Nanobody variants against an archaeal S1 motif protein

The nanobody covered a patch of β-strands on an S1 motif domain-containing protein from unclassified Candidatus Bathyarchaeota, along with a loop near the target's N-terminus. This surface mixed aliphatic and aromatic side chains with polar and acidic ones.

Target sequence: MIEISEPLPESTTGYRTIHNVKSEGQYIGYVEVNYLQKNEVKAFRRTKRKLRIGQPFGVRVFIDRKNGDVTASMLGRERLLELAAALKAKFKRLEERDIYFLELDGEKRIIIGRTTDVP

Starting nanobody (VHH): QVQLVEYGGGSVQAGGYLRLSCVASGSVSSIYSMGWYRQAPGKERELVASITSSGNTNYADSVKGRFTISRDNAKNTVYLQMNSLKPEDTAVYYCAALVYGDYFKSYWGQGTQVTVSS

Folding the sequences together gives this model.
Amino acid sequence: MIEISEPLPESTTGYRTIHNVKSEGQYIGYVEVNYLQKNEVKAFRRTKRKLRIGQPFGVRVFIDRKNGDVTASMLGRERLLELAAALKAKFKRLEERDIYFLELDGEKRIIIGRTTDVP
Amino acid sequence: QVQLVEYGGGSVQAGGYLRLSCVASGSVSSIYSMGWYRQAPGKERELVASITSSGNTNYADSVKGRFTISRDNAKNTVYLQMNSLKPEDTAVYYCAALVYGDYFKSYWGQGTQVTVSS
Repeated sequence: MIEISEPLPESTTGYRTIHNVKSEGQYIGYVEVNYLQKNEVKAFRRTKRKLRIGQPFGVRVFIDRKNGDVTASMLGRERLLELAAALKAKFKRLEERDIYFLELDGEKRIIIGRTTDVP
Repeated sequence: QVQLVEYGGGSVQAGGYLRLSCVASGSVSSIYSMGWYRQAPGKERELVASITSSGNTNYADSVKGRFTISRDNAKNTVYLQMNSLKPEDTAVYYCAALVYGDYFKSYWGQGTQVTVSS
């Protein structure tokens, strides 16, 4: 059971929101939801995607080592798919390919990748 | 625990300027961002400007080009330089901090009044 909080009011910028993430009643980390800005559309004009200003884009899920399992590899692909499903249910137009997982170890950020990058 | 104290509010004529400061104390090492919000009578609190610990800034459209947020990490202080003030900027201005410990939590100052007369 994954719970994604409402955004904190003071965390809301013009292009990003921050949400706490709970699993089984325990905080496991947070998610940064980035919203596509007008100037970023240029960077993706070579893609065949229909990207809209204001849609969720570049969504990063941080799994905090101090609040979760010892390593991100212990979560497994099924758990990352569960996290992705919860995010897609909450955020309109969010696609799984725009969701990236990272492990937070103090100030270090260790890239896990997308769900398809985990066995 | 983080405590925030605002300084620098007051009254000024339209076209004038003010500089607000917000001093953070307590467990300040975990501050992710600080920002300024304002609330006029009968209106909802709104973001004015924010700055992350890495220096990324954001501004409400209504203040872009007129207000500048900055920070002094050594003093755990955030500043809001307010230029070209308008009567519409009249509000109580609140400092807020977003702090990551075991999870994100917000802290707020008590507010400082800014009044801009025409």

Residues are numbered sequentially along each chain, not by an antibody scheme. The binder's CDR3 made most of the starting contacts, reaching from target Leu8 and Glu10 in the loop to Tyr27, Tyr30 and Asp64 on the strands. All structures and shifts in binding were computed by a model that judged predicted interfaces, and none was measured. Each variant was built on, and compared with, the best design so far, called the incumbent.

1. Ala97→Met/Ser106→Lys was predicted to be strongly deleterious. Binder Ser106 had hydrogen-bonded to target Glu10, which Ala97 only grazed. Lysine could in principle pair with that glutamate, but the model found no reliable placement for the variant, perhaps because the longer side chains crowded the loop.

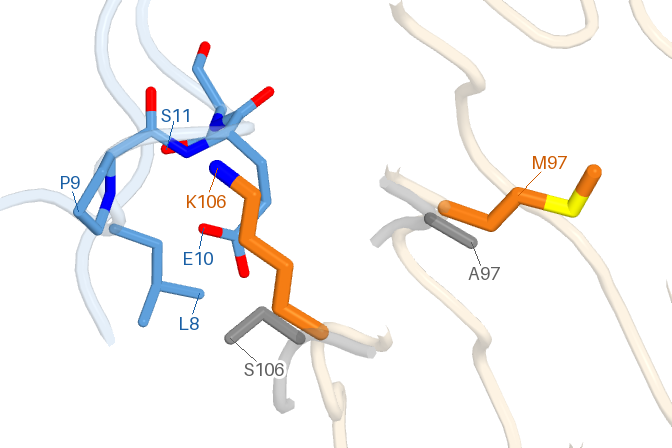
Ser106→Lys/Ala97→Met is laid onto the earlier pose, with old side chains gray, new ones orange, and target Leu8, Pro9, Glu10 and Ser11 blue. The close-ups each come from a single predicted structure, whose polar contacts are dashed; some don't hold up in repeat predictions, and the text doesn't count them.

2. Tyr100→Arg/Tyr103→Asp/Phe104→Tyr made the nanobody much less likely to bind, by the model. Binder Tyr100 had rested on target Tyr30 and hydrogen-bonded to Asp64, while binder Tyr103 lay against target Tyr27. Binder Phe104 had nestled among target Leu8, Ile18 and Tyr30. No dependable complex emerged, plausibly because so much aromatic packing was disturbed at once.

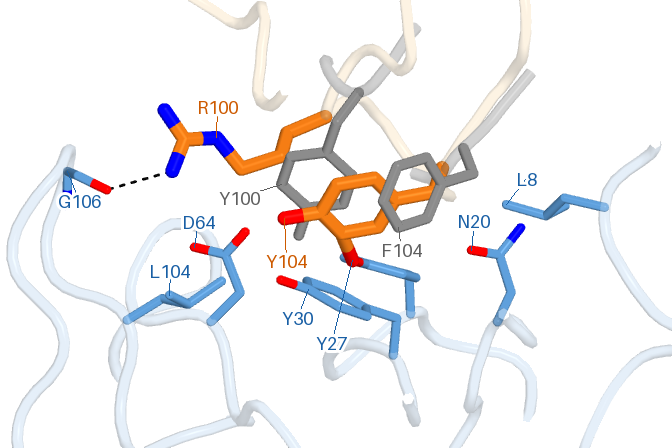
Phe104→Tyr/Tyr100→Arg is shown with target Leu8, Asn20, Tyr27, Tyr30 and Asp64.

3. Tyr100→Asn/Phe104→Lys was also judged strongly deleterious, and its binding geometry was unresolved. Both rings that had met target Tyr30 were gone. Asparagine offers far less packing surface, and lysine would bring a charge to the hydrophobic patch around target Leu8 and Ile18.

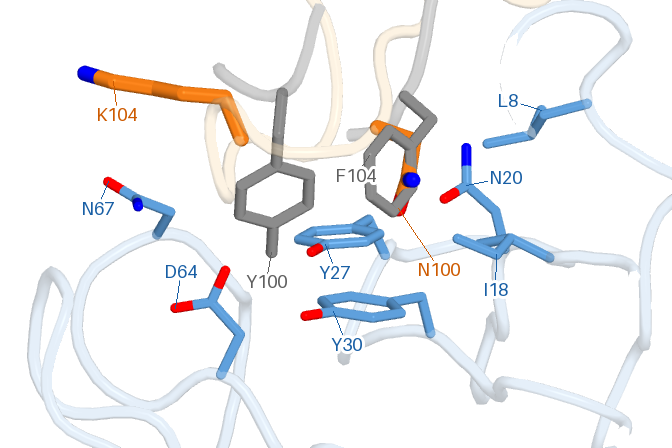
Tyr100→Asn/Phe104→Lys appears beside target Leu8, Ile18, Tyr30 and Asp64.

4. With Leu98→His/Gly101→Thr, modelled binding became far less likely. Binder Leu98 had fitted against target Leu8, Glu10 and Ser11, and the backbone of binder Gly101 had hydrogen-bonded to target Lys66. The variant could not be placed with confidence. A polar ring may have suited the leucine's site poorly, or threonine may have restricted the bend of CDR3.

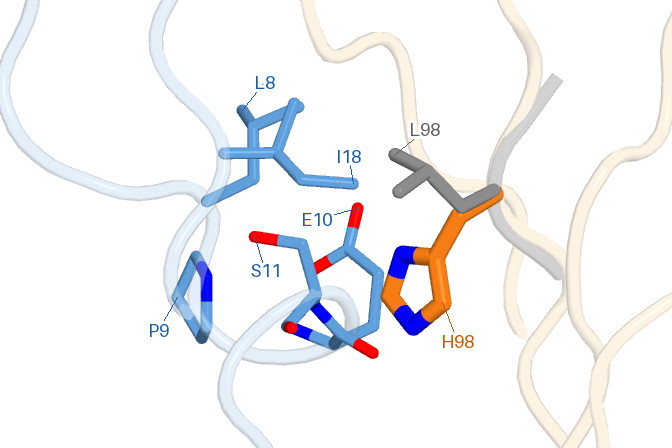
Leu98→His is overlaid on the earlier pose near target Leu8, Glu10, Ser11 and Ile18.

5. The prediction for Ser50→Lys/Leu98→Phe/Tyr103→Asp was strongly deleterious, with no trustworthy pose. Ser50 in CDR2 had only brushed target Thr13. Lysine there and phenylalanine at 98 added bulk facing the target loop, while aspartate removed the ring beside target Tyr27. Any of these could have been responsible.

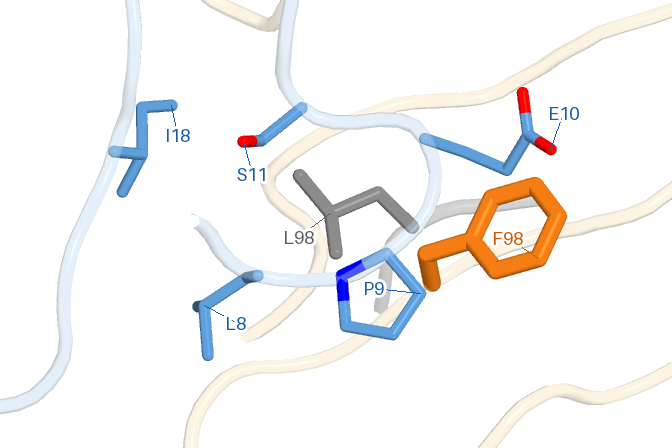
Leu98→Phe is drawn with target Leu8, Pro9, Glu10, Ser11 and Ile18.

6. Tyr32→Asp/Tyr107→Arg was much less likely to bind, by the model, which settled on no clear arrangement. Tyr32 in CDR1 had leaned on target Ile18 and hydrogen-bonded to target Glu32, whereas binder Tyr107 scarcely reached target Glu10. Aspartate would be expected to give up that packing and repel Glu32.

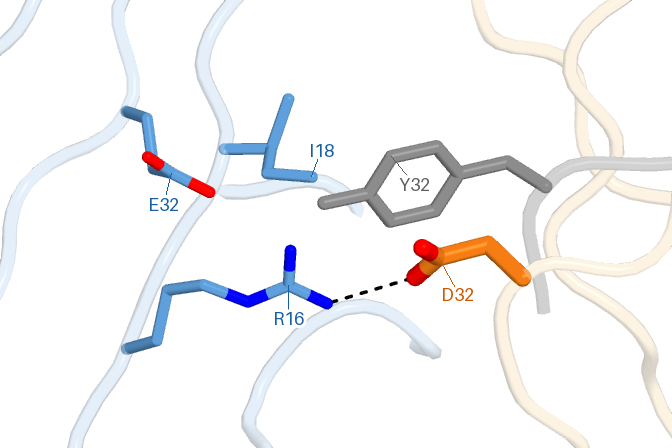
Tyr32→Asp is shown with target Arg16, Ile18 and Glu32.

7. The model rated Tyr103→Phe/Phe104→Asn strongly deleterious and gave no reliable complex. The first change removed only a hydroxyl near target Tyr27. The second replaced the ring against target Leu8, Ile18 and Tyr30 with a small amide, making it the likelier cause, although it was not tested alone.

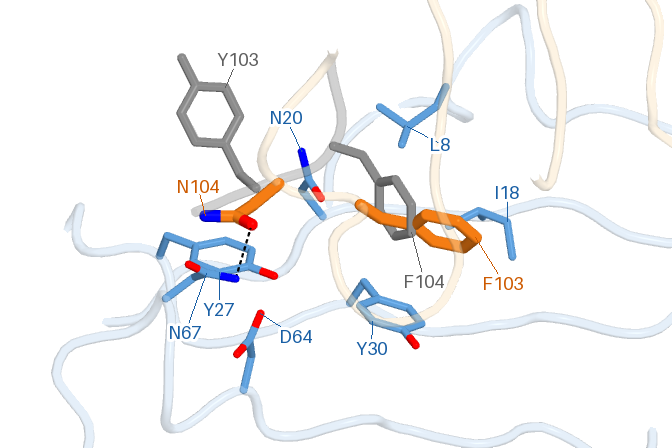
Phe104→Asn/Tyr103→Phe appears with target Leu8, Ile18, Tyr27 and Tyr30.

8. Asp102→Tyr/Phe104→Asp sharply lowered the predicted likelihood of binding. Binder residues 102 and 104 had hydrogen-bonded through their backbones to target Asn67 and Asn20, respectively, as other residues could in principle do. The pose became uncertain, possibly because a carboxylate is costly to bury in the phenylalanine's hydrophobic site.

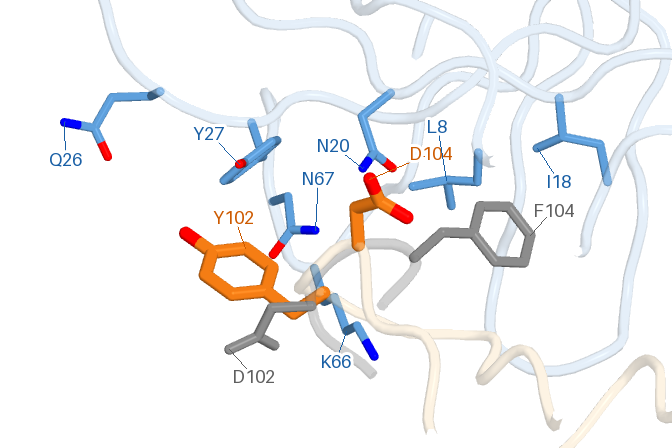
Phe104→Asp/Asp102→Tyr is laid onto the earlier pose beside target Leu8, Ile18, Asn20 and Asn67.

9. Tyr32→Ile/Lys105→Tyr was predicted to be strongly deleterious, leaving the starting design as the incumbent. Binder Lys105 had made only glancing contact with target Glu10. Isoleucine at 32 remained hydrophobic but may have lacked the tyrosine's reach toward target Ile18. There was no credible pose in which to check this.

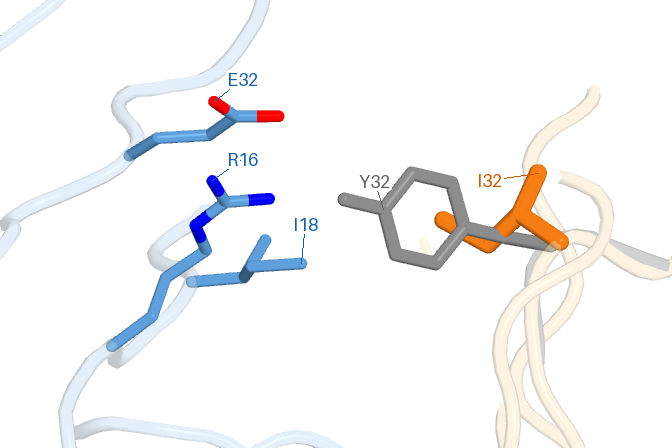
Tyr32→Ile is overlaid on the earlier pose with target Arg16, Ile18 and Glu32.

10. Ser50→Gly/Thr57→Tyr was predicted to be beneficial and became the incumbent. Glycine gave up the serine's faint touch on target Thr13, and neither residue at binder position 57 engaged the target consistently. Elsewhere, binder Leu98 lost its packing against target Ser11. The contacts did not explain the gain.

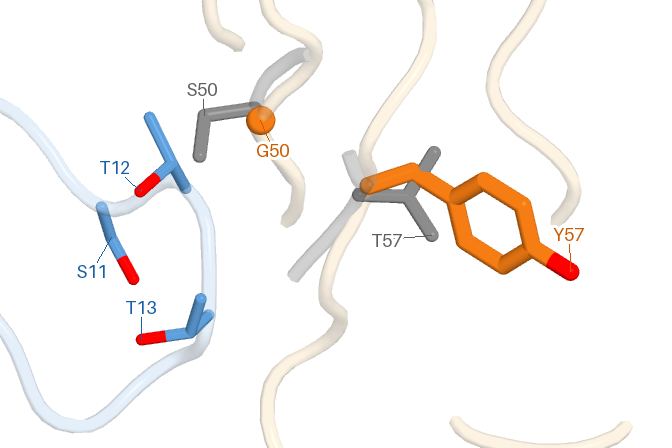
Ser50→Gly/Thr57→Tyr is shown near target Ser11, Thr12 and Thr13.

11. Asn58→Tyr/Tyr100→His/Asp102→Gly was far less likely to bind than the new incumbent, by the model. Binder Asn58 had sat against target Thr13, and binder Tyr100 against target Tyr30, Asp64 and Leu104. The complex was poorly defined, perhaps because a smaller ring at 100 and a flexible glycine at 102 loosened CDR3.

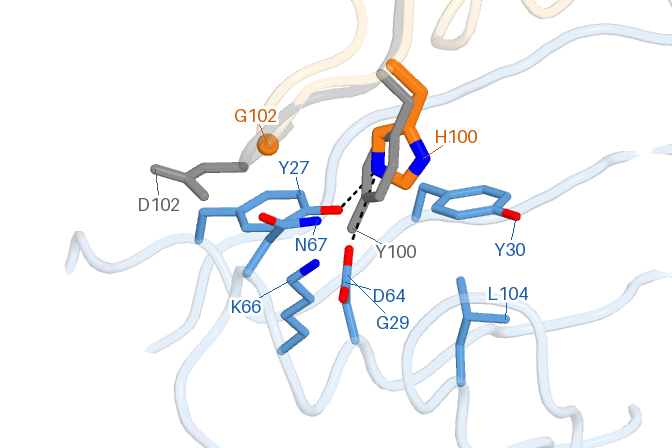
Tyr100→His/Asp102→Gly appears with target Tyr30, Asp64, Asn67 and Leu104.

12. Asn58→Tyr/Tyr100→His came out as strongly deleterious in the prediction, even with Asp102 retained. Binder Tyr58 spread across target Thr13 and Gly14. His100 kept the contact with target Tyr30 and the hydrogen bond to Asp64, but no longer packed against Asp64 or Leu104. Binder Tyr37 and Gly101 lost hydrogen bonds to target Pro9 and Lys66, and binder Leu98 came away from target Glu10. This suggested that position 100 needed the tyrosine's size as well as its hydrogen bonding.

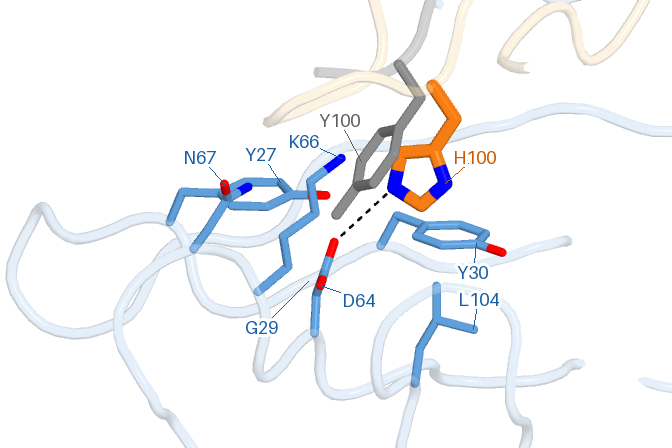
Tyr100→His is drawn among target Tyr27, Tyr30, Asp64, Lys66 and Leu104.

13. Asp102→Gly/Tyr103→Glu made modelled binding much less likely. Binder Glu103 lay against target Asn20 and Tyr27 and formed a salt bridge with Lys22, while the backbone hydrogen bond from position 102 moved from target Asn67 to Tyr27. Binder Tyr32 lost its bond to target Glu32, and binder Tyr37 and Tyr100 lost packing against target Pro9 and Asp64, respectively. The new charge pair apparently could not offset the wider rearrangement.

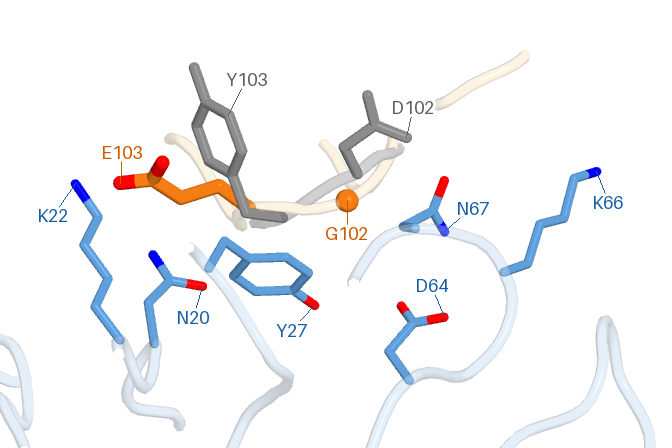
Tyr103→Glu/Asp102→Gly is shown with target Asn20, Lys22, Tyr27 and Asn67.

14. For Leu98→Ile/Tyr103→Gln/Phe104→Tyr, the computed effect was strongly deleterious, and no convincing pose was found. In the incumbent, binder Leu98 and Phe104 both touched target Leu8 and Ile18. Altered branching and an added hydroxyl may have upset this shared hydrophobic cluster, though glutamine beside target Tyr27 could also have contributed.

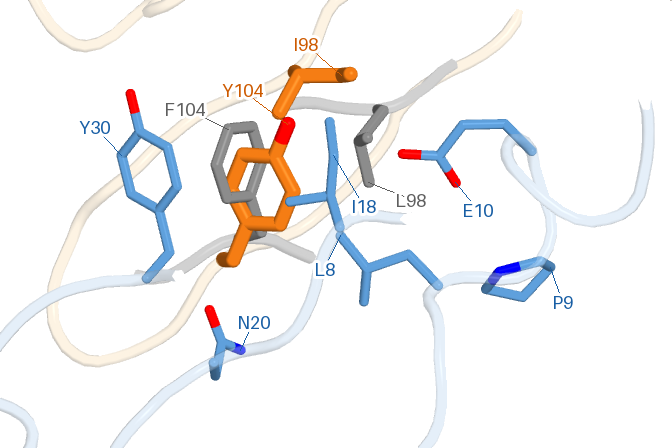
Phe104→Tyr/Leu98→Ile appears beside target Leu8, Glu10, Ile18 and Tyr30.

15. Thr52→Ser/Asn58→Tyr/Tyr103→Glu was more likely to bind, by the model, and was carried forward. Binder Tyr58 covered target Thr12, Thr13 and Gly14, where asparagine had reached only Thr13, and binder Ser52 just skimmed Thr12. Binder Glu103 stayed against target Tyr27, which gained packing and a hydrogen bond from binder Tyr100. Binder Tyr37 traded its bonds to the target backbone for one to Ser11, and binder Tyr32 lost its bond to target Glu32. Broader aromatic contact may explain the gain. Tyr58 and Glu103 had each appeared in losing variants, so their value probably depended on the accompanying changes.

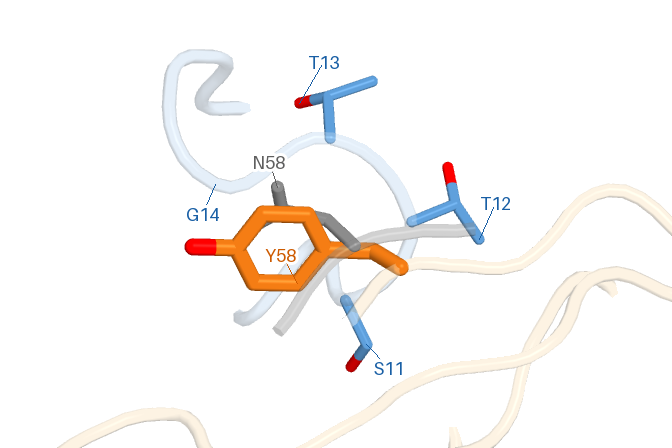
Asn58→Tyr is drawn with target Ser11, Thr12, Thr13 and Gly14.

16. Gly50→Asn/Tyr100→Asn/Glu103→Asp was predicted to be strongly deleterious. Binder Asn100 made only a backbone hydrogen bond to target Lys66, in place of the tyrosine's contacts with Tyr27, Tyr30 and Asp64. Binder Asn50 found no lasting partner, and Asp103 lay against target Asn20 and Tyr27. Binder Tyr32 and Tyr37 regained earlier hydrogen bonds, but contacts with target Ser11 and Thr12 slipped. Losing the ring at 100 seemed the likeliest cause.

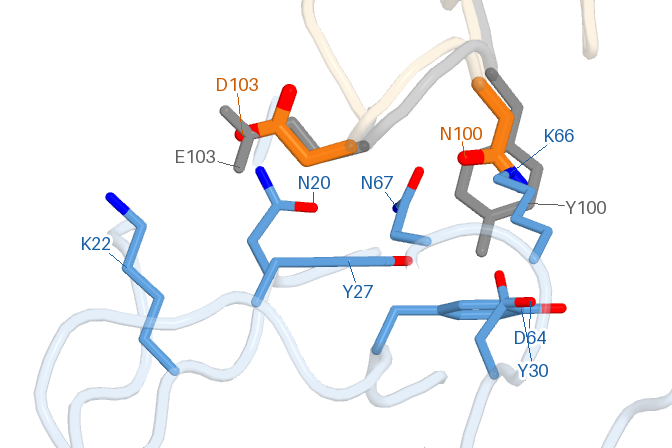
Tyr100→Asn/Glu103→Asp is shown with target Asn20, Tyr27, Tyr30, Asp64 and Lys66.

17. The model rated Ala96→Val/Asp102→Thr beneficial, and both changes were kept. Binder Val96 reached target Pro9, which alanine had not, pairing nonpolar surfaces. Binder Asp102 had by now only grazed target Tyr27 and Lys66, whereas Thr102 formed a backbone hydrogen bond to Asn67. Binder Gly101 switched its own bond from Lys66 to Asn67. Together these gains presumably outweighed the loss of the bond from binder Tyr37 to target Ser11 and of packing between binder Leu98 and target Leu8.

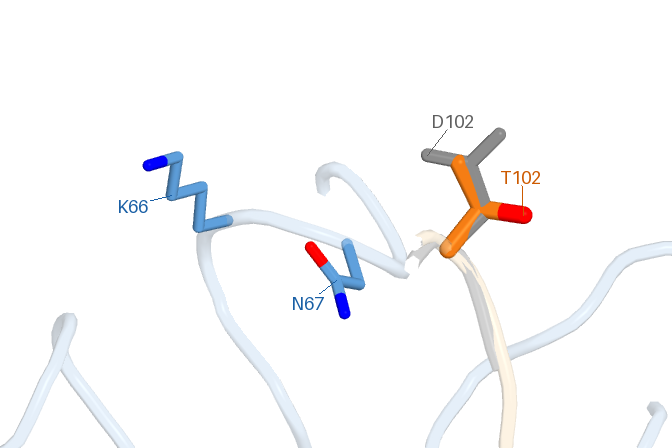
Asp102→Thr appears beside target Lys66 and Asn67.

Variant 17 was the best overall, carrying Ser50→Gly/Thr52→Ser/Thr57→Tyr/Asn58→Tyr/Ala96→Val/Asp102→Thr/Tyr103→Glu. By the model it was far more likely to bind than the starting nanobody, and its interface was predicted with confidence.

Final sequence: QVQLVEYGGGSVQAGGYLRLSCVASGSVSSIYSMGWYRQAPGKERELVAGISSSGNYYYADSVKGRFTISRDNAKNTVYLQMNSLKPEDTAVYYCVALVYGTEFKSYWGQGTQVTVSS

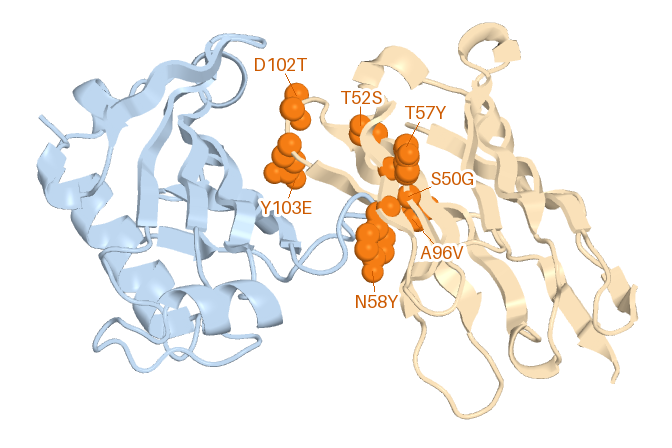
The final complex is shown with the target pale blue, the binder pale orange, and side chains that differ from the start as orange spheres.

On the target's strands, the predictions favored an aromatic core in CDR3. Binder Phe104 covered target Leu8, Ile18 and Tyr30, while binder Tyr100 packed against target Tyr27 and Tyr30 and hydrogen-bonded to Tyr27 and Asp64. Binder Leu98 and Tyr32 supported them, finishing against target Glu10 and Ile18, and the hydrogen bond from Tyr32 appeared dispensable. Every variant that replaced one of these four binder residues fared far worse, even with conservative substitutions, although none was changed alone.

Along the target loop, the favored design offered a broad ring at binder position 58 for target Thr12 to Gly14, and Leu47 for target Ser11. It also gathered binder Val96, Tyr37, Ser106 and Trp108 around target Pro9. Binder Gly101 and Thr102 held target Asn67 through their backbones, and position 103 accepted glutamate in a suitable context. Gly50 and Tyr57 were favored as a pair without a clear structural reason. The predictions argued against smaller or charged replacements for the aromatic core and, more tentatively, against glycine at 102 or long side chains at 50, 97 and 106.